# Fitting a helical minibinder to the loops of a Providencia E3 ligase

How can a small helical protein hold on to a surface made of loops, where acidic side chains lie near tyrosines, prolines and small polar residues? That is the chemical problem posed by this site on an E3 ubiquitin-protein ligase from Providencia. All structures and outcomes described here come from computation, not measurement.

Target sequence: MNNFSIGHNSNQINSINNHIGTFQLNTLWQAIEECFPPETHERANEHFNNLFSNARLQPNEQLAIFLTLQSLASPSTQSNFRTGYYSGTNTVTCTIDTFRQNGSMCMDIPLIERDYHAEHLNFALNSWVNNAPIGENRNEAADIIQRCFAQNSDNIDLSNQNISSLPTFLPPNLRSLNVANNQLTSLPIFSDSLITLNLSHNQLTSLSSLPEDLERLNIANNQLTNLPRLPLYMVSLQANNNQLTNMPMLPYALSDLNVSNNQLTYLQTSQTPLITLDISHNQFTQLPYLPPTLRELYASHNPLVNSPIIPAGLDSDL

Starting binder: MRERFREHLDEFAEIHEEDEDLPQEYRDEFNEFVFLMHQNPDDDEELEEVLEDMDEFFEELRNR

Modelled complex:
């Protein structure tokens, strides 16, 4: 069932039949040809023609060919290729943004949600394993991810896998992800379902946005110089052993904060119910405000200019 | 109760963003409620009492 439509800043365009004449197909190809590096044009054109003119393709084959087209695009234009699942119709909509007047091409593939996720994950894992740098074996990590999906688990432990990146697609609805002790320098976009995320002991130099519902984040032992806005519901942050010179606004629910072994001179704490605060091995010349909720303070190895006054009952290393 | 607590977090963040003159004692009081919510997470009766006190706190704050 090869249905597709072409949109251009306006109304939905419905497919009229399952095959297109060579002239129309060439016109559509020319609208997206610049998405692809010149060395991939012939292969991308073959996949494009197969996808849009082969009425014998099964739905999973249509999705696989679309994902192949996306993978052949230049890194800067891969975001022009998108998939979205619509539960009301049990369809996957594949969309390609064109370079002409903000138009787009759309194709609807009849797949139930689990088949969409299974095919997308299988493609992402195969591509990820096949693109591994020399000497990096991703097969065990891929098996772990595949088993998580097969078992409908919401927890993945990929710690100590000696991997340099993650696949572009992970099982949906993950609540917990551990990728500690790897060689990660970049991250995919994570699902907003994540509650616990461990990125510690990697080689990250920056973070983009974080999952909105995140409660526990461990980013210790990376090379971070700054952090993005922290999610409102965070309860625990381990950000020790980085190169931070500042912190974003601390979330109102934060109770455990470790920012030891950074380059901080200032920390605004008046808006947080901190229970445990570790600011040791930083550049503070004076202590931040100590909230009345605080029970443990680690502040040693800072150039404090005056003897700080520690409230009675506060356990401190000073 | 987790959803109701998150609603209070959302509301306080919005109020704090909009009122730069919010006195520190209101922030301290809110922080005490958050602290109490973390102390005994399995005691539903105690958590409900805290949530009721938070309702009263927000009523005072809105009428400010």
């Amino acid at each position: 069932m090869n249905n597709f439509s072409i949109g251009h800043n306006s109304n939905q365009i419905n497919s009229i039949n399952n095959h297109i004449g060579t002239f129309q197909l060439n016109t559509l190809w020319q609208a997206i040809e610049e998405c692809f590096p010149p060395e991939t044009h012939e292969r991308a054109n073959e996949h494009f023609n197969n996808l849009f003119s082969n009425a014998r393709l099964q739905p999973n084959e249509q999705l696989a060919i679309f994902l192949t087209l996306q993978s052949l695009a230049s890194p800067s234009t891969q975001s022009n290729f998108r998939t979205g699942y619509y539960s009301g119709t049990n369809t996957v909509t594949c969309t390609i943004d064109t370079f002409r007047q903000n138009g787009s091409m759309c194709m609807d593939i009849p797949l139930i949600e689990r088949d969409y996720h299974a095919e997308h994950l299988n493609f992402a894992l195969n591509s990820w394993v096949n693109n591994a740098p020399i000497g990096e074996n991703r097969n065990e990590a891929a098996d772990i991810i595949q088993r998580c999906f097969a078992q409908n688990s919401d927890n993945i432990d990929l710690s100590n896998q000696n991997i340099s990146s993650l696949p572009t697609f992970l099982p949906p609805n993950l609540r917990s992800l551990n990728v500690a002790n790897n060689q990660l320098t970049s991250l995919p976009i994570f699902s907003d379902s994540l509650i616990t995320l461990n990125l510690s002991h990697n080689q990250l130099t920056s973070l983009s946005s974080l999952p909105e519902d995140l409660e526990r984040l461990n980013i210790a032992n990376n090379q971070l110089t700054n952090l993005p806005r922290l999610p409102l519901y965070m309860v625990s942050l381990q950000a020790n052993n980085n190169q931070l010179t500042n912190m974003p606004m601390l979330p109102y629910a934060l109770s455990d904060l470790n920012v030891s072994n950074n380059q901080l001179t200032y920390l605004q704490t008046s808006q947080t119910p901190l229970i445990t605060l570790d600011i040791s091995h930083n550049q503070f010349t004076q202590l931040p405000y100590l909230p009345p909720t605080l029970r443990e303070l680690y502040a040693s190895h800072n150039p404090l200019v005056n003897s700080p006054i520690i409230p009675a009952g506060l356990d401190s290393d000073l | 109760m987790r959803e109701r607590f998150r609603e209070h977090l959302d509301e306080f963040a919005e109020i704090h963003e909009e009122d730069e003159d919010l006195p520190q004692e209101y922030r301290d009081e809110f922080n005490e409620f958050v602290f109490l919510m973390h102390q005994n997470p399995d005691d539903d009766e105690e958590l409900e009492e805290v949530l009721e006190d938070m309702d009263e706190f927000f009523e005072e704050l809105r009428n400010r």

The binder has 64 residues, so every higher residue number belongs to the target. Each round makes substitutions in the incumbent, the best design so far, and is judged against it.

## The faces of helices 1 and 2

Q: Round 1 tries Arg6Phe. On binder helix 1, Arg6 forms salt bridges with the target's Asp213 and Glu215 and rests against Tyr233. How does an aromatic ring fare here?

A: It is predicted to weaken binding, and the substitution is dropped. The variant has no reliable pose from which to read contacts. A rigid, nonpolar ring may be a poor neighbour for carboxylates.

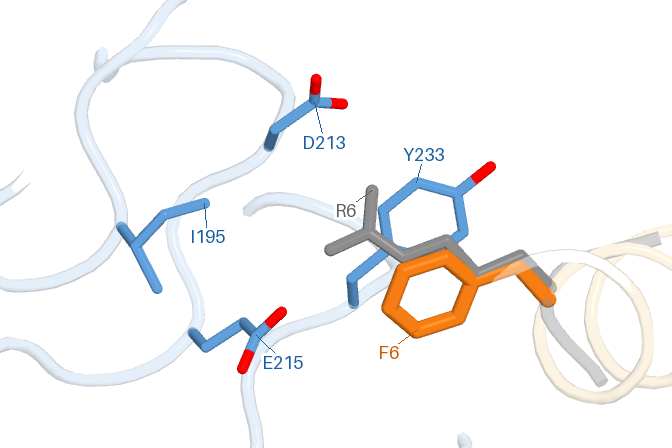
Arg6Phe near Asp213, Glu215 and Tyr233, with the old side chain in gray, the new one in orange and target residues in blue. These views use one predicted model apiece and draw its polar contacts as dashes; the text follows the consensus of the predictions, so the two can differ.

Q: Phe35, on helix 2, lies against the target's Ile275 and Thr293. What does Phe35Leu do in round 2?

A: The ranking is about the same, so Phe35 stays. Leucine reaches the same partners, suggesting that this patch accepts a nonpolar side chain with or without a ring.

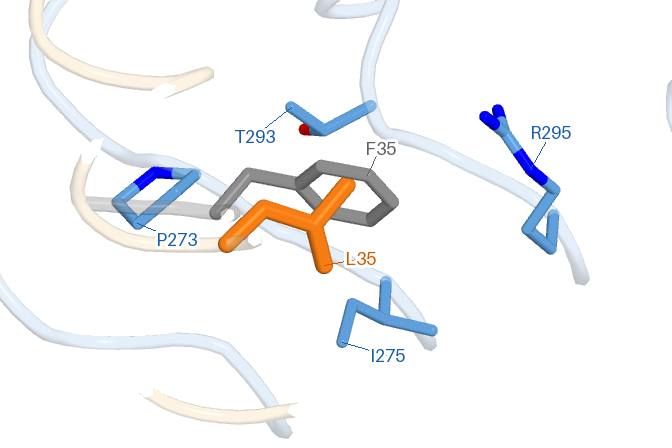
Phe35Leu beside Pro273, Ile275, Thr293 and Arg295.

Q: Round 3 tests Ala13Pro in helix 1, where the alanine nestles against Leu232 and Tyr252. What is the effect?

A: Proline is expected to hurt and is set aside. No dependable pose emerges. Proline lacks the backbone NH needed for helical hydrogen bonding, so it probably distorts helix 1.

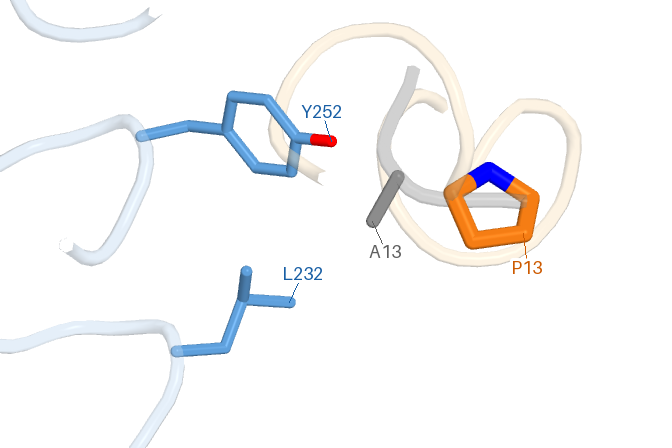
Ala13Pro, with the variant laid onto the earlier design's pose, near Leu232 and Tyr252.

Q: Round 4 combines Leu9Trp/Ala13Lys. Leu9 touches Tyr233, Tyr252 and Ala253, while Ala13 touches Leu232 and Tyr252. How does the pair rank?

A: It ranks worse, and the incumbent stands. The binder's placement becomes uncertain. Both side chains grow, and lysine brings charge to a largely nonpolar patch, but either substitution could be responsible.

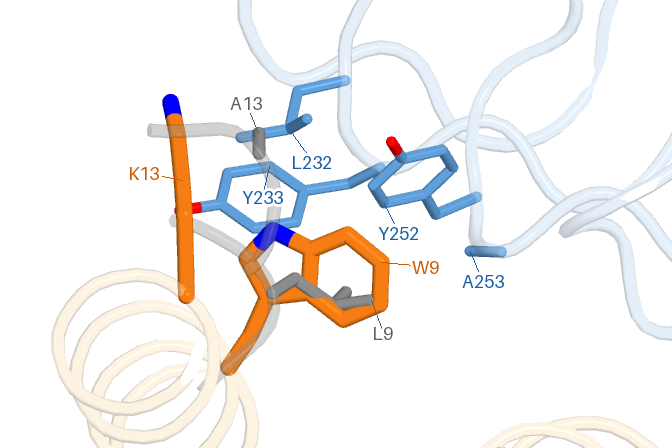
Leu9Trp/Ala13Lys among Leu232, Tyr233, Tyr252 and Ala253.

Q: Round 5 makes Arg6Lys, replacing the arginine that pairs with Asp213 and Glu215 and leans on Tyr233. What happens?

A: Predicted binding is essentially unchanged, and Arg6 remains. Lysine keeps the Tyr233 contact but loses the salt bridges, while Leu9 gains contact with Leu232. The bridges thus seem dispensable, and their loss alone is unlikely to explain round 1. Flexibility or overall positive charge may matter more.

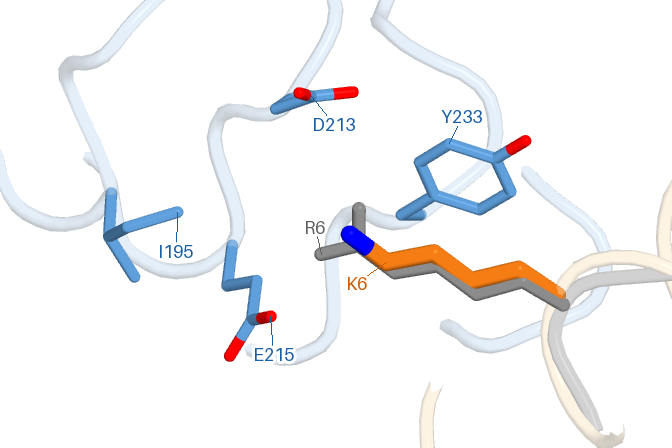
Arg6Lys near Asp213, Glu215 and Tyr233.

Q: Val34, on helix 2, sits against Ala253 and Pro273. What comes of Val34Tyr in round 6?

A: Tyrosine is predicted to diminish binding and is not kept. The model finds no convincing pose, plausibly because the large ring cannot fit the space that valine fills.

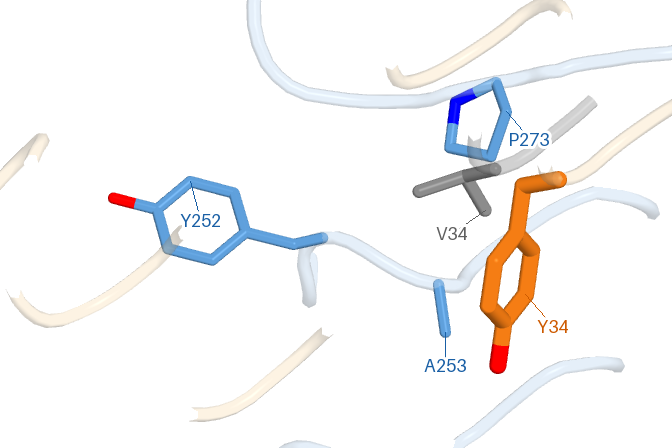
Val34Tyr beside Tyr252, Ala253 and Pro273.

## Helix 2 and the amino terminus

Q: Round 7 introduces Asn31Leu on helix 2, where the asparagine contacts Thr272 and Pro273. How does it compare?

A: It ranks level with the incumbent, which is retained. Leu31 touches Gln271 instead, while Phe30 picks up Tyr252 and Leu9 picks up Leu232. A nonpolar residue of similar size appears merely to trade contacts.

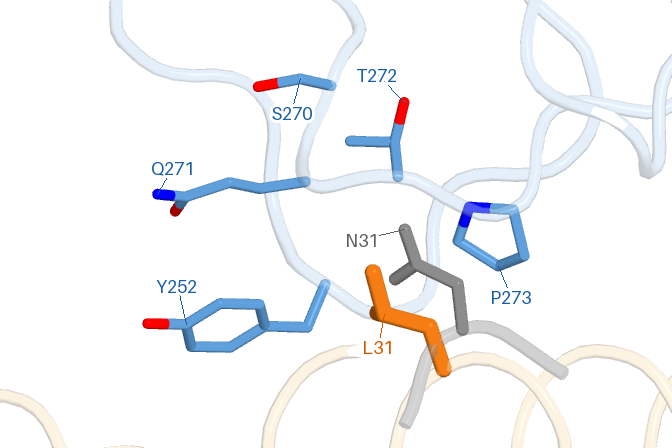
Asn31Leu near Gln271, Thr272 and Pro273.

Q: Gln24, on helix 2, hydrogen-bonds to the backbone of the target's Ser270. What does round 8's Gln24Met do?

A: It is expected to make little difference, so Gln24 stays. Methionine finds no lasting partner on the target, though Phe35 now reaches Arg295. The hydrogen bond does not seem essential.

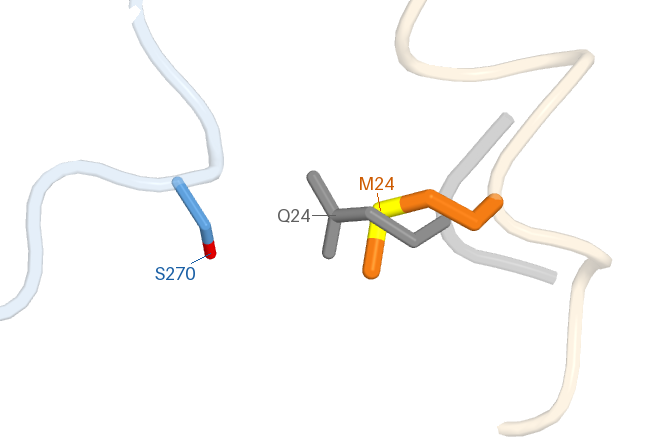
Gln24Met beside Ser270.

Q: Round 9 tries Arg2Met in the binder's amino-terminal loop. Arg2 forms a salt bridge with Glu215 but also lies near the target's like-charged Arg175. What is the net result?

A: The ranking hardly moves, and the substitution is left behind. Met2 makes no steady contact. Removing an attraction and a repulsion together may roughly cancel out.

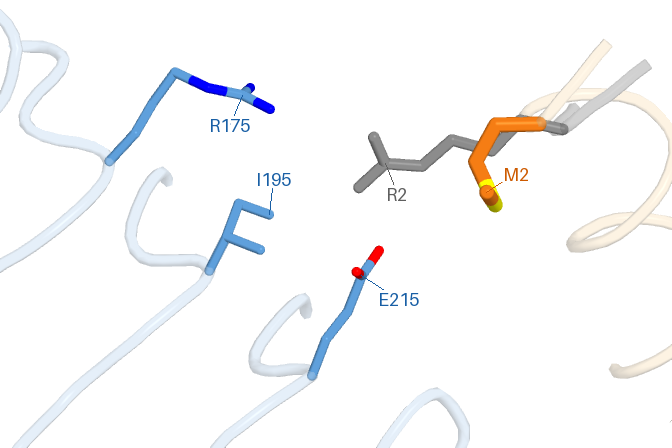
Arg2Met near Arg175, Ile195 and Glu215.

Q: Round 10 tests Asn31Ser, again replacing the residue that meets Thr272 and Pro273. How does serine fare?

A: Serine is predicted to strengthen binding, and this design becomes the incumbent. Ser31 rests on Pro273, and Arg27 gains a hydrogen bond to Ser270. That bond also appears in round 2 without benefit, so the likelier explanation is that a smaller residue lets helix 2 settle against the loop.

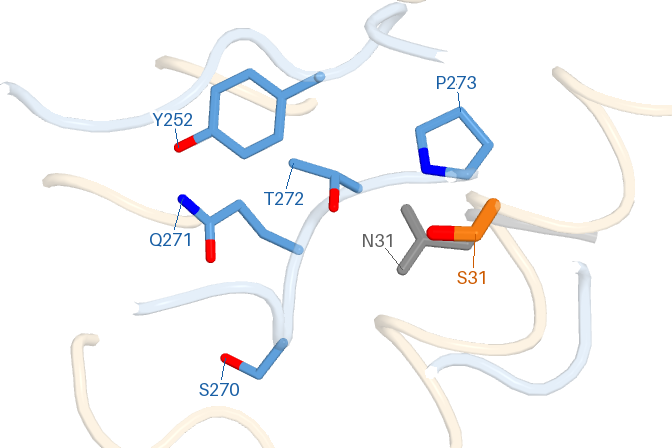
Asn31Ser near Ser270, Gln271, Thr272 and Pro273.

Q: In round 11, Ser31Ala removes the hydroxyl from the side chain touching Pro273. What follows?

A: The designs rank about equally, and Ser31 is retained. Alanine keeps the Pro273 contact. Together with the asparagine and leucine results, this suggests that small size counts for more than polarity here.

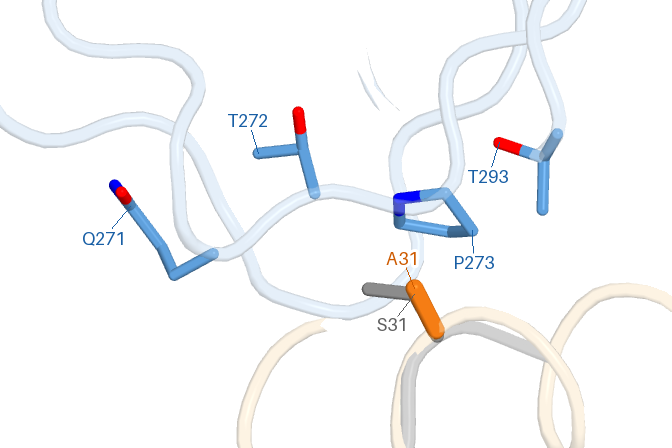
Ser31Ala beside Gln271, Thr272, Pro273 and Thr293.

Q: Round 12 pairs Gln24Ile/Phe30Gln on helix 2. In the incumbent, Gln24 bonds to the Ser270 backbone and lies against Ser270 and Tyr289, while Phe30 only grazes Tyr252. What is the outcome?

A: The pair ranks far worse and is discarded. No trustworthy pose remains. Since methionine is tolerated at 24, the lost hydrogen bond is an unlikely sole cause. Branched isoleucine may fit poorly, or Phe30 may support the binder's own fold, and this round cannot separate the possibilities.

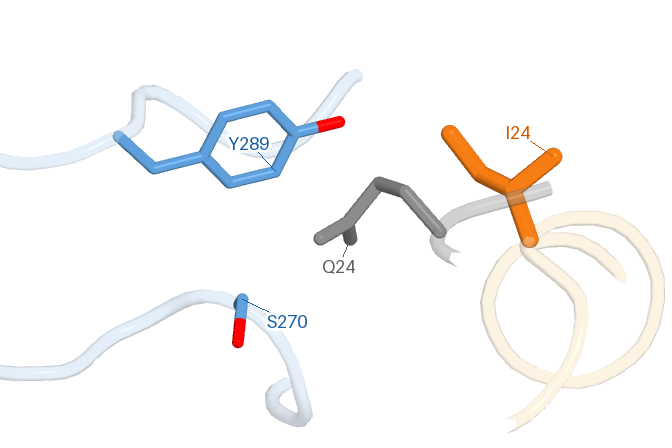
Gln24Ile, with the variant laid onto the earlier design's pose, near Ser270 and Tyr289.

Q: Farther along helix 2, His38 touches Val235 and Ala253 and hydrogen-bonds to Ser255. What does His38Gln do in round 13?

A: Glutamine is expected to help and joins the incumbent. It gives up the histidine's contacts for a hydrogen bond to the Ala253 backbone. His38 makes such a bond in the starting design too, so the advantage may lie in a flexible amide reaching it more comfortably.

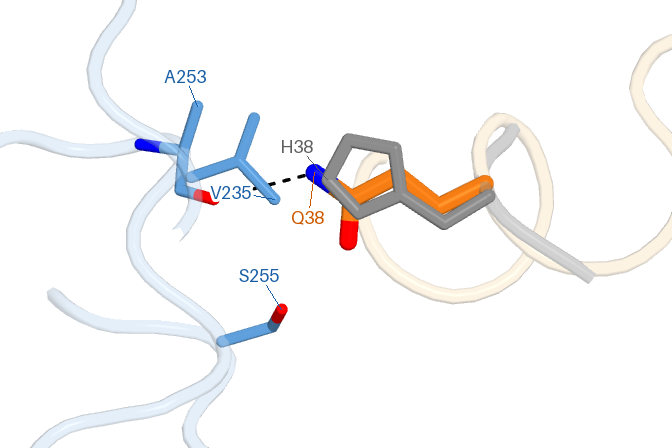
His38Gln among Val235, Ala253 and Ser255.

## The acidic patch and the Thr293 edge

Q: Round 14 combines Arg6Lys/Glu32Met. Arg6 still pairs with Asp213 and Glu215 and touches Tyr233, while Glu32, on helix 2, just brushes Thr293. How does the combination do?

A: It is predicted to boost binding, and both substitutions carry forward. Lys6 keeps Asp213 and Tyr233, and Met32 still only brushes Thr293. Met1 now lies against Tyr233, its backbone hydrogen-bonding to Glu215. That contact may contribute, as may removing a negative charge at 32. Arg6Lys alone is neutral in an earlier design, but Glu32Met is never tested alone, so neither can take the credit.

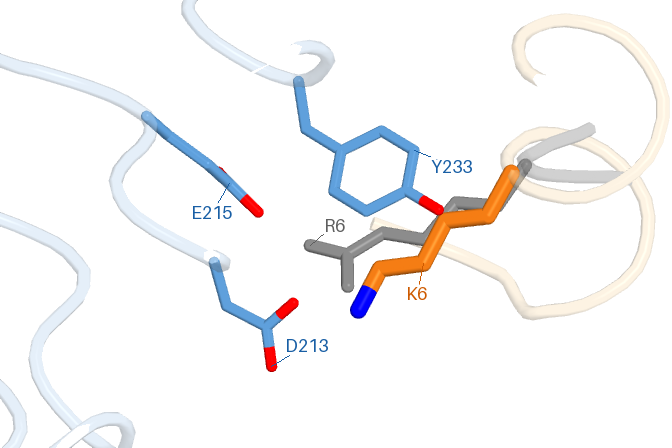
Arg6Lys near Asp213, Glu215 and Tyr233.

Q: Round 15 makes Met1Asp at the terminal residue that touches Tyr233 and bonds through its backbone to Glu215. What changes?

A: Aspartate is predicted to weaken binding, so Met1 stays. Asp1 has no stable target contact, and Lys6 loses its salt bridge to Asp213. The acidic patch probably repels the new carboxylate, which also cannot replace methionine's nonpolar packing.

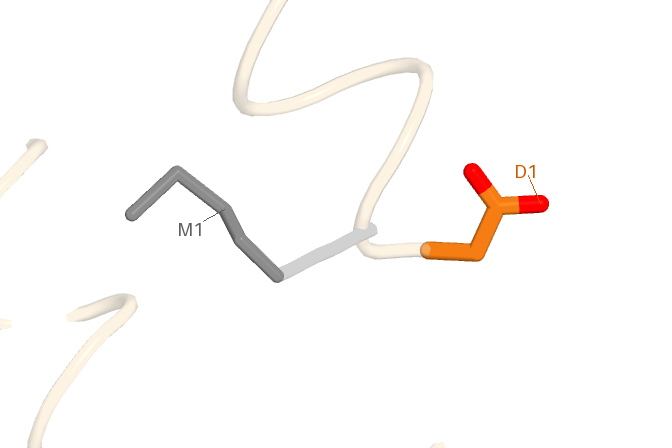
Met1Asp, with the old binder laid onto the new pose and no target residue close enough to be drawn.

## The Ser270 loop and helix 3

Q: Arg27, on helix 2, hydrogen-bonds to the target's Ser270. How does Arg27Leu rank in round 16?

A: It ranks better and is adopted. Leucine packs against Ser270, and Ser31 gains a hydrogen bond to the Thr272 backbone. A shorter side chain that favors helices may seat helix 2 more snugly along this loop.

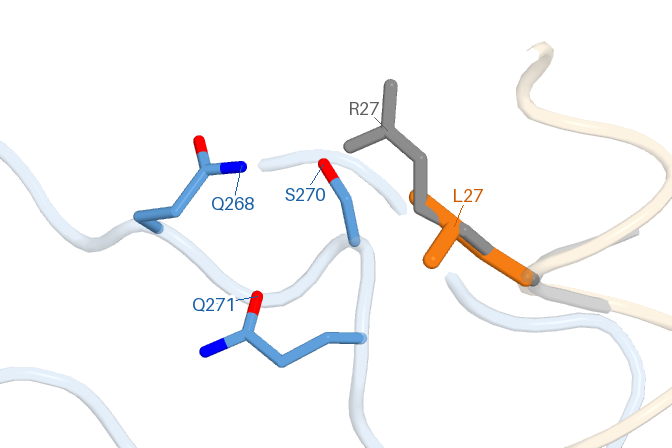
Arg27Leu near Gln268, Ser270 and Gln271.

Q: Round 17 tries Leu47Gln on helix 3, where the leucine has no steady contact with the target. What is the effect?

A: The substitution is expected to help, and it enters the incumbent. Gln47 makes no steady contact either, so the interface does not explain the gain. An effect on the binder's own fold or surface is possible.

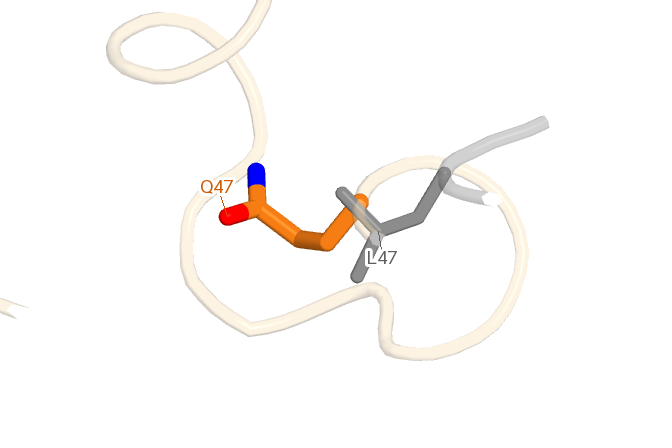
Leu47Gln, with no target residue close enough to be drawn.

## The whole interface

The best design overall is the one from round 17, carrying Arg6Lys/Arg27Leu/Asn31Ser/Glu32Met/His38Gln/Leu47Gln. It ranks far better than the start, and its interface is predicted with confidence.

Final binder: MRERFKEHLDEFAEIHEEDEDLPQEYLDEFSMFVFLMQQNPDDDEEQEEVLEDMDEFFEELRNR

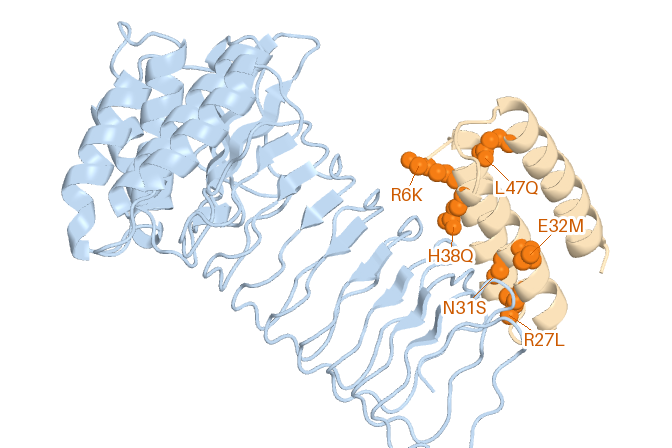
The whole final complex, with the target in pale blue, the binder in pale orange and side chains that differ from the start as orange spheres.

The predictions favor close packing by two helices. On helix 1, Leu9, Phe12 and Ala13 cover the patch formed by the target's Leu232, Tyr233, Tyr252 and Ala253, while Asp10 and His16 hydrogen-bond to Tyr233 and Tyr252, respectively. Near the acidic patch, the models prefer methionine to aspartate at 1 and a flexible, basic residue at 6, although Lys6 retains only its Tyr233 contact in the final model.

On helix 2, they favor leucine at 27 against Ser270, a small residue at 31 and compact valine at 34 against Pro273, phenylalanine or leucine at 35 against Ile275, and glutamine at 38 for the Ala253 backbone. Gln24 meets Ser270, Asp28 bonds to Tyr289, and Met32 now packs against Thr293. Away from the interface, glutamine is preferred to leucine at 47.

The predictions argue against an acid at 1, an aromatic ring at 6 or 34, and proline at 13. They also disfavor Leu9Trp/Ala13Lys and, most strongly, Gln24Ile/Phe30Gln, though each is judged only as a pair.